Biochemist: The starting design is a 119-residue nanobody against a copper-binding protein from Pseudomonadota.

The target sequence is: MDMKPSTQASQAAKPVTAEIKKIDLQAGKVTLKHGPIENLGMPAMTMAFPVKDAGSLKSFKEGDPVNAVFGQASGTATVPELRRR

The starting nanobody is: DVQLVESGGGLVQAGGSLRLSCAASGFTSKDYYDYWGRQAPGKGREWVSGISDGGSDTYYADSVKGRFTISRDNAKNTLYLQMNNLKPEDTALYYCARSNLNNIKETYWGQGTQVTVSS

This is the structural model for those sequences.
């Protein structure tokens, strides 16, 4: 099974559809049930991700449908930006 | 040098059980997400189960909930998957993976261990 990111032509991040499963404001983490993340080579899964600003999570709740953007700026691809759907 | 090595696969009759192990070595940083995936012949890759870096949170694909249990022994640096009530559709190459939570491009995986469930 090839779990490495295999898409290297562009660094453009696509929004990934997800559902928030858990918010941990104290740890600054959000658990997402997300679709495939093609630019990172990740299959659909449920995983906890750190966020840059834990305060941004106060505007979301468990069950919220979101788009998550995993950018490549400064090399930190696992810090999603969440956008309400 | 980092390495993930799976073991515990084999041939088992439907309804049986297997326990997979994934021994990790050479890793120096913390904050990993460990998970099991599988790939059946003629199908795409499928995430099966994951466990947080602290071990307190476990996650399962709907197809395996109630039958599979993920765990980790930090003293042995080993990830486990207990698979109960196995079905023919669980037949696949099972692999473990370890993703750096701070840089998902730093994802490591093993070579996999074959699980074959006969009816």

How does it sit on the target?

Structural biologist: Every structure and outcome here is a computed prediction, with nothing measured. Numbering runs sequentially along each chain, not by an antibody scheme.

The nanobody lies against a methionine-rich stretch. In CDR1, Y33 hydrogen-bonds to the backbone of target T46 and rests on target M47, while the binder's Y35 meets target M45. Framework W47 covers target M45 and T46. In CDR2, D57 forms a salt bridge with target K22, and the binder's Y59 leans on target T31 and T46. From CDR3, I104 nestles among target L40, M42, M47 and T78. Each step is compared with the incumbent, the best design so far.

Biochemist: Does Y33R make the binder stick better?

Structural biologist: No, it is predicted to make binding worse. The CDR1 tyrosine engages the target's T46 backbone and M47, whereas the arginine variant cannot be placed reliably. Losing those contacts may be the cost in this design, and the start remains the incumbent.

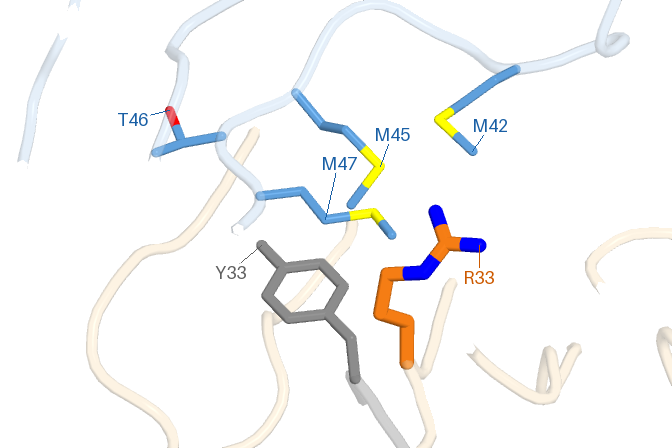
Y33R, with the old side chain in gray, the new one in orange, and target M42, M45, T46 and M47 in blue. Dashes in these pictures mark polar contacts in a single prediction; the discussion ignores those that don't recur across predictions.

Biochemist: What's the binding verdict on S99F?

Structural biologist: Favorable: stronger predicted binding. This CDR3 serine has no stable partner, but phenylalanine reaches target M42, and an aromatic ring plausibly suits that flexible, nonpolar side chain. The nanobody also repositions, so its Y59 gains contact with target M47 while its I104 loses it. S99F is carried forward.

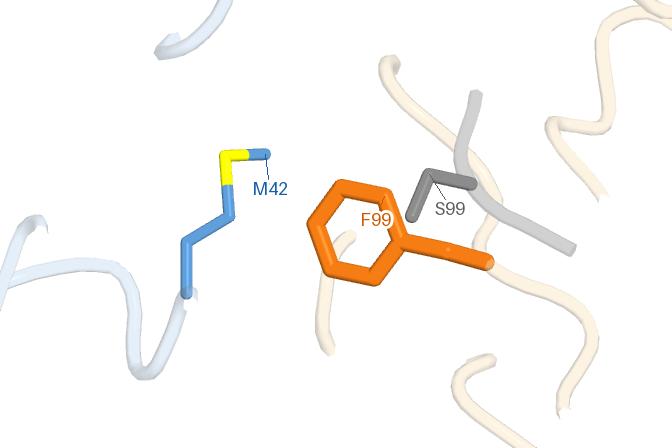
S99F beside target M42.

Biochemist: Which direction does affinity move with L101T?

Structural biologist: Nowhere; the computed affinity stays put. The CDR3 leucine only grazes target M47, and the smaller, more polar threonine makes no lasting contact. That marginal touch seems to be worth little.

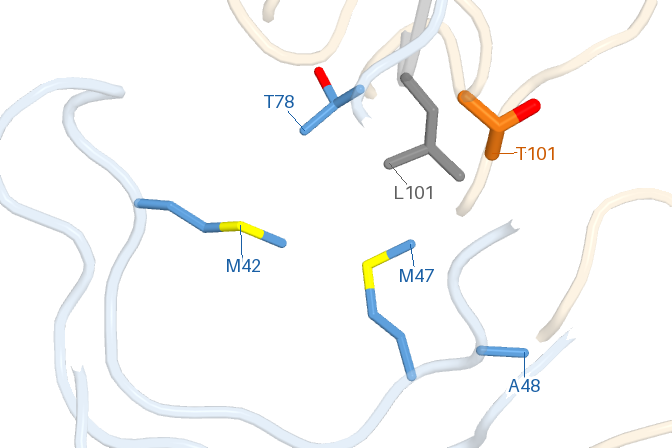
L101T with target M42, M47, A48 and T78.

Biochemist: Would Y59S disrupt binding?

Structural biologist: Yes, modelled binding is weakened. The CDR2 tyrosine spans target T31, T46 and M47, while serine holds only T46, adding a hydrogen bond to its backbone. The pose changes, and the binder's Y33 loses a contact it has with target M45 in the incumbent. The new bond apparently cannot replace the ring's broad surface.

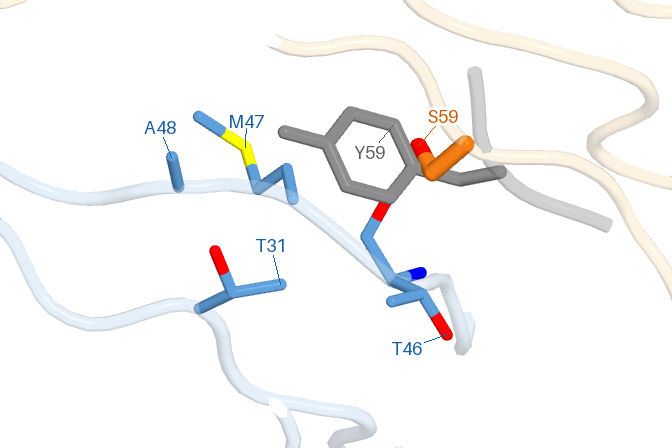
Y59S with target T31, T46, M47 and A48.

Biochemist: Is N102D beneficial, detrimental or neutral?

Structural biologist: Neutral, by prediction. Neither asparagine nor aspartate at this CDR3 position holds on to the target, so the added negative charge presumably has little to act on.

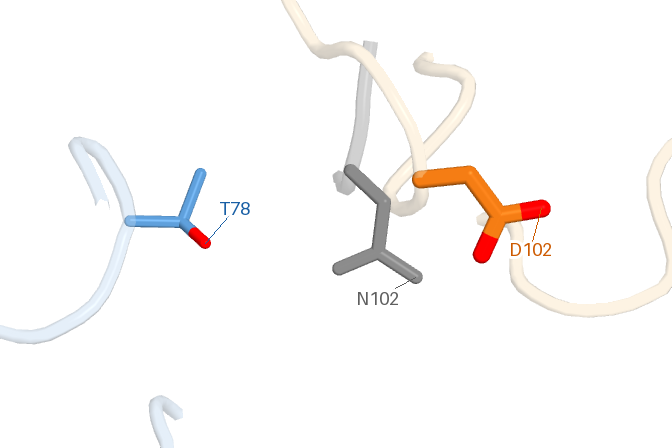
N102D near target T78.

Biochemist: Does D53S give a better grip?

Structural biologist: No, predicted binding stays roughly where it was. In this pose the CDR2 aspartate has no consistent target partner, and serine finds none either, so removing the charge appears to cost nothing.

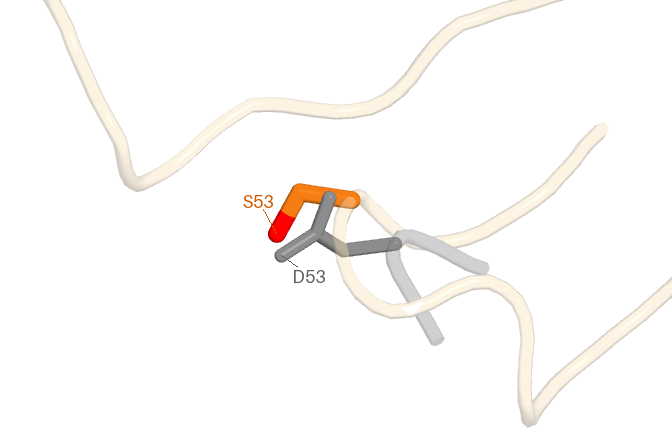
D53S, with no target residue close enough to draw.

Biochemist: What's the verdict on I104F?

Structural biologist: Indifferent: no real change in computed binding. In the incumbent, this CDR3 isoleucine sits against target L40, and phenylalanine touches both L40 and M42. Either hydrophobic side chain seems adequate for that nonpolar patch, and isoleucine stays.

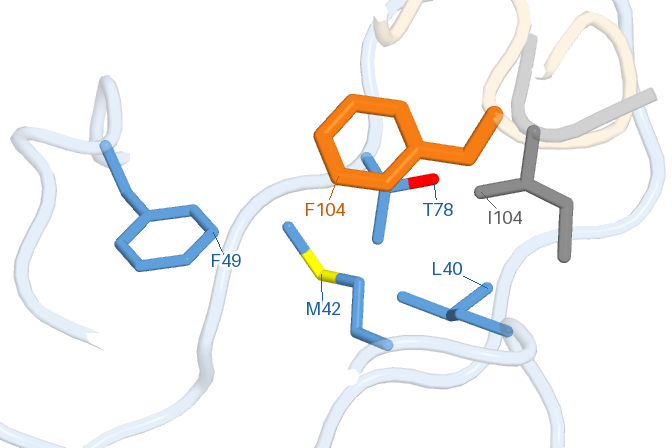
I104F with target L40, M42, F49 and T78, the old binder laid onto the new pose.

Biochemist: Which way does affinity go with D57G?

Structural biologist: It is predicted to hold level. The starting salt bridge to target K22 is already absent in the incumbent, where this CDR2 aspartate has no regular contact. Glycine makes none either, so there is probably little to lose.

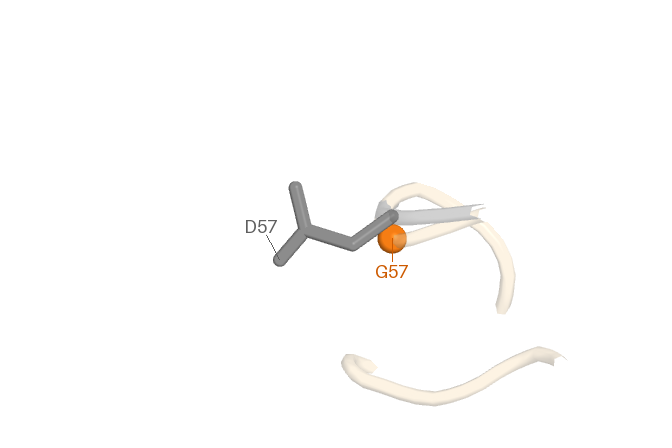
D57G, the old binder laid onto the new pose, with no target residue near enough to draw.

Biochemist: Would Y59D disrupt binding?

Structural biologist: Yes, binding is expected to suffer. Tyrosine covers target T31, T46 and M47, but with aspartate no dependable pose emerges. A short, charged side chain is probably a poor match for threonine methyl groups and a methionine.

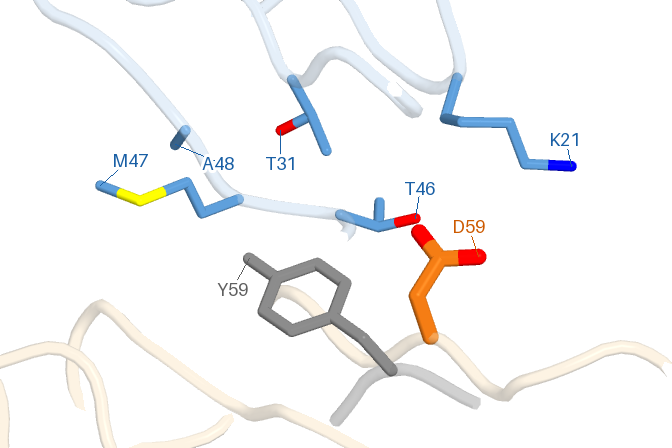
Y59D with target K21, T31, T46, M47 and A48.

Biochemist: Choose a label for L101D: beneficial, detrimental or neutral.

Structural biologist: Detrimental to modelled binding. Leucine's light touch on target M47 gives way to an equally faint one on target T76. The nanobody moves, and its Y33 comes off target M45. Since threonine is tolerated here, I suspect the charge or the repositioning more than the loss of leucine.

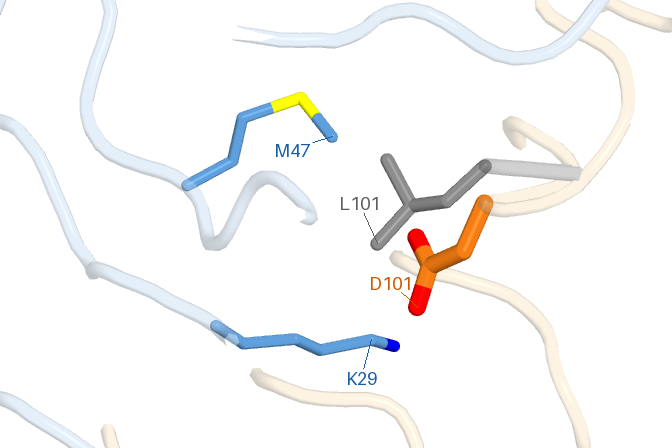
L101D with target K29 and M47, the old binder laid onto the new pose.

Biochemist: Does Y59M make the binder hold more tightly?

Structural biologist: No, predicted binding gets worse. Methionine reaches target T31, T46 and M47 just as tyrosine does, and the binder's D57 even gains a salt bridge with target K29. The contacts don't explain the loss, though a rigid, flat ring may fit better than a flexible chain.

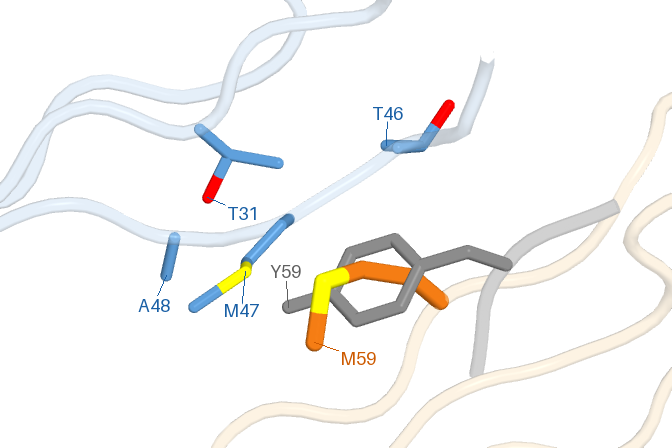
Y59M with target T31, T46, M47 and A48.

Biochemist: And the binding verdict on Y35K?

Structural biologist: Unfavorable: far weaker predicted binding. This CDR1 tyrosine lies against target M45, and the lysine variant has no trustworthy placement. The mutation probably both removes aromatic packing and puts a charge where it is costly to bury.

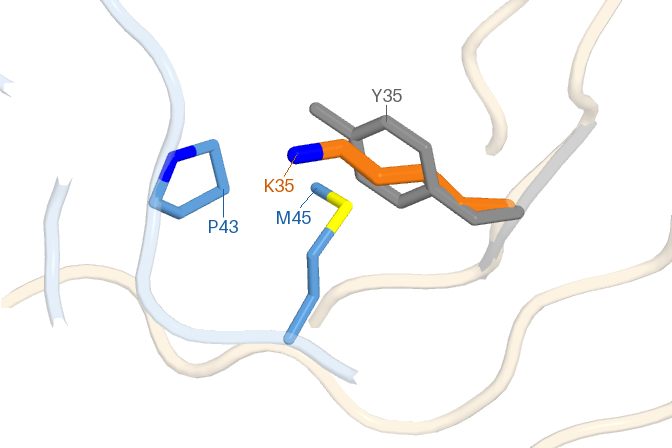
Y35K with target P43 and M45, the variant laid onto the earlier design's pose.

Biochemist: Where does affinity move with N102S?

Structural biologist: Nowhere much, in the prediction. Asparagine has no settled contact, while the serine variant forms a hydrogen bond between its own backbone and that of target A77. Such a bond may do little more than replace one with water.

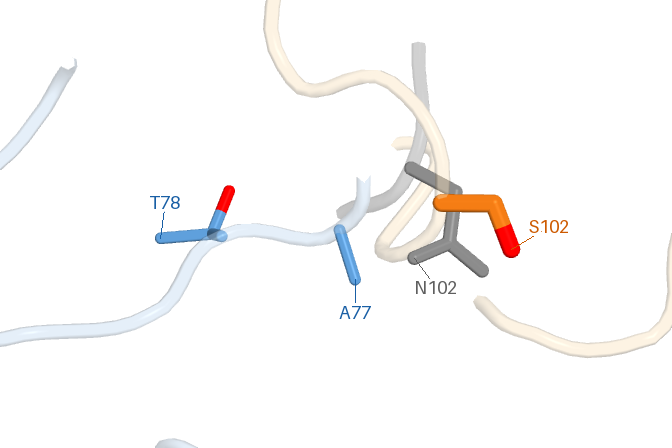
N102S with target A77 and T78.

Biochemist: Would Y33R disrupt binding with S99F in place?

Structural biologist: No, computed binding looks undisturbed. Arginine keeps tyrosine's contact with target M47, gives up target M45, and hydrogen-bonds to the target backbone at A48 instead of T46. The binder's Y35 picks up target P43, and its L101 picks up target F49 and P50. The mutation is not kept, but the contrast with the first step shows that an effect can depend on the surrounding sequence.

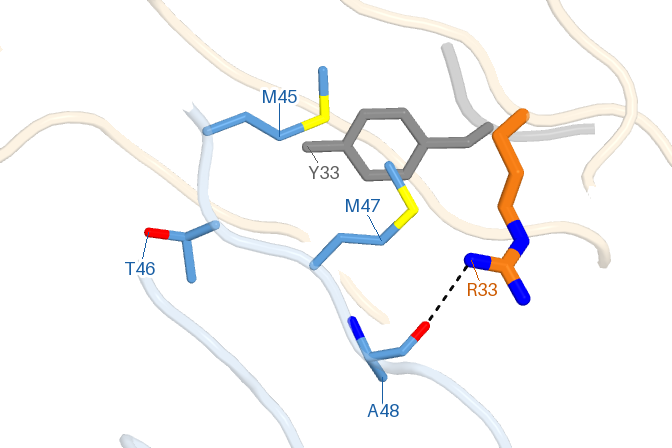
Y33R with target M45, T46, M47 and A48.

Biochemist: Which label fits L101Y: beneficial, detrimental or neutral?

Structural biologist: Neutral for predicted binding. Where leucine merely brushes target M47, tyrosine lies across target M47, A48 and P50. It also hydrogen-bonds to the backbone of target A48, and its own backbone bonds to that of target A77. These contacts don't account for the flat result, so a richer interface is no guarantee of a gain.

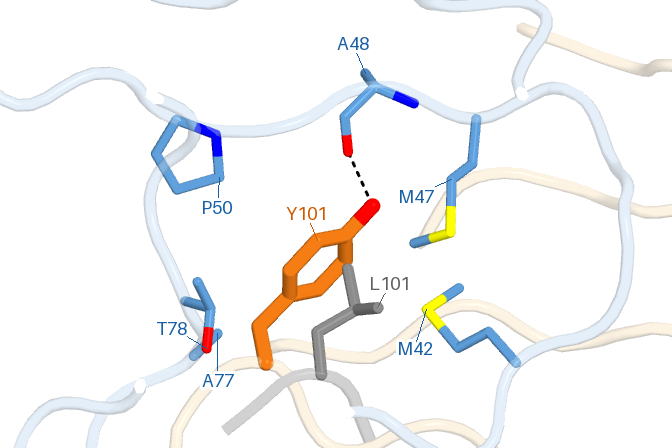
L101Y with target M47, A48, P50 and A77.

Biochemist: Does L101P make the binder stick better?

Structural biologist: Yes, it improves predicted binding. Proline trades the glancing contact with target M47 for similarly light ones with target G75, T76 and A77, and framework W47 gains target A44. Proline restricts the backbone, so it may help by holding CDR3 in a useful shape. The incumbent is now S99F+L101P.

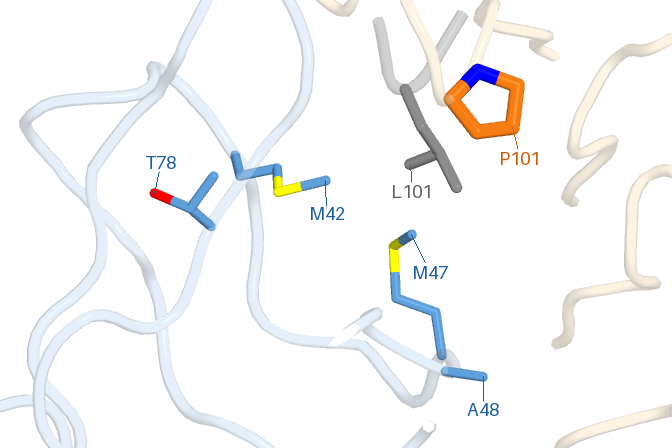
L101P with target M42, M47, A48 and T78.

Biochemist: What's the verdict on N103M?

Structural biologist: Unfavorable: weaker modelled binding. This CDR3 asparagine skims target G75, whereas methionine skims target T76 in an altered pose. The binder's I104 loses a backbone-to-backbone hydrogen bond with target G75, and its W47 leaves target A44. Those losses seem to outweigh a new contact between binder Y35 and target P43, and the separation of like charges on binder K65 and target K21.

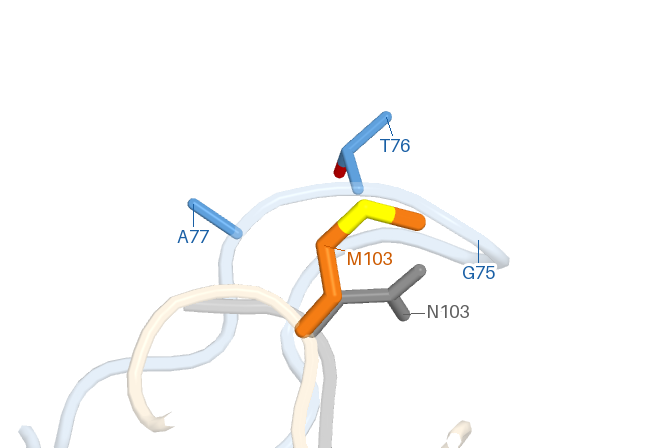
N103M with target G75, T76 and A77, the old binder laid onto the new pose.

Biochemist: Which direction does affinity take with Y59R?

Structural biologist: Steeply downward, by prediction. Tyrosine lies over target T31, T46 and M47, and the arginine variant yields no convincing pose. A long, positive side chain probably suits that patch poorly, particularly with target K21 and K33 nearby.

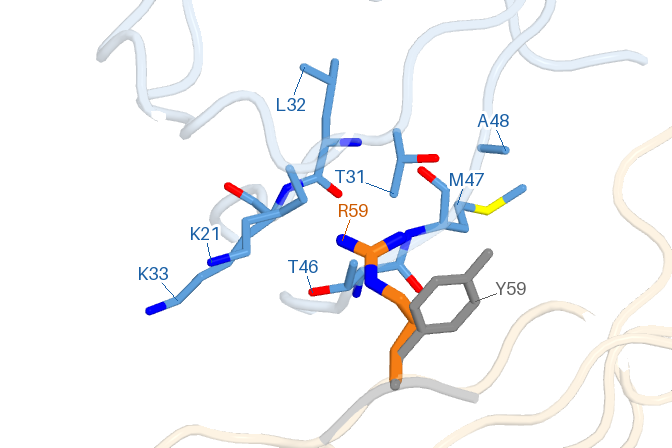
Y59R with target K21, T31, K33, T46 and M47, the variant laid onto the earlier design's pose.

Biochemist: Would Y33N disrupt binding?

Structural biologist: No, it is predicted to enhance binding. Asparagine keeps target M47, releases target M45, and moves the hydrogen bond from the backbone of target T46 to that of A48. As the nanobody resettles, its Y35 and W47 both reach target P43, and its D53 forms a salt bridge with target K29. Binder W47 loses target A44 and binder D62 loses a salt bridge with target K33, but binder K65 moves clear of the like charge on target K21.

Arginine also bonds to target A48, without benefit in an earlier incumbent, so the gain may come from the overall fit that a smaller residue allows. Y33N is carried forward.

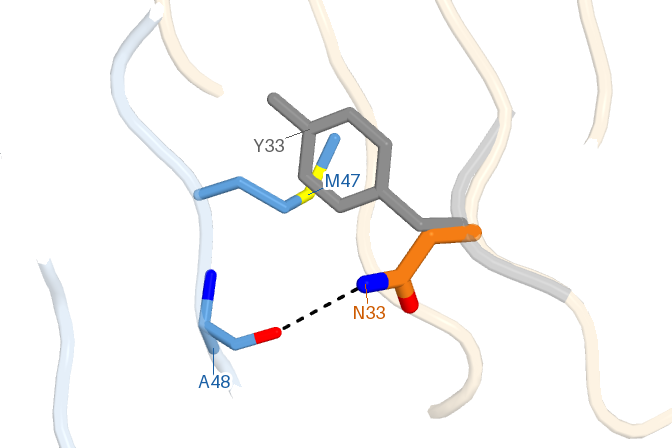
Y33N with target M47 and A48, the old binder laid onto the new pose.

Biochemist: Which design comes out best overall?

Structural biologist: Y33N+S99F+L101P, which is predicted to bind far better than the start.

Its sequence is: DVQLVESGGGLVQAGGSLRLSCAASGFTSKDYNDYWGRQAPGKGREWVSGISDGGSDTYYADSVKGRFTISRDNAKNTLYLQMNNLKPEDTALYYCARFNPNNIKETYWGQGTQVTVSS

The interface is modelled with confidence. In CDR3, F99 now contacts target M42, M47 and F49, while the binder's P101 rests on target P50 and its I104 sits among target L40, F49, F70 and A77. Framework W109 lies against target G41.

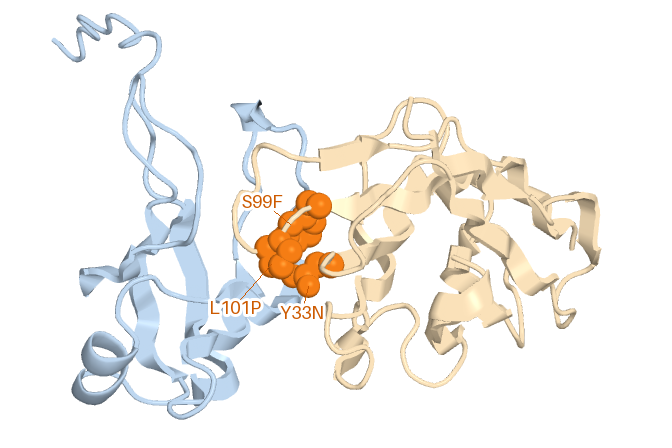
The whole final complex, with the target in pale blue, the binder in pale orange and the side chains that differ from the start as orange spheres.

Biochemist: So what does this target want from a binder?

Structural biologist: The predictions favor aromatic side chains over the target's M42, M45 and M47, supplied by the binder's Y35, W47, Y59 and F99. At binder position 59, tyrosine outperforms serine, aspartate, methionine and arginine. They also favor proline at binder position 101 and, with F99 and P101 present, a compact asparagine at 33 that bonds to the target backbone. Binder position 104 faces a nonpolar patch, where isoleucine and phenylalanine fare alike in the step that compares them.

The changes at binder positions 53, 57 and 102 make little difference where tried, although D53 pairs with target K29 in the final pose. The predictions argue against methionine at binder position 103, aspartate at 101 and, above all, replacing the binder's Y35 or Y59 with a positively charged side chain.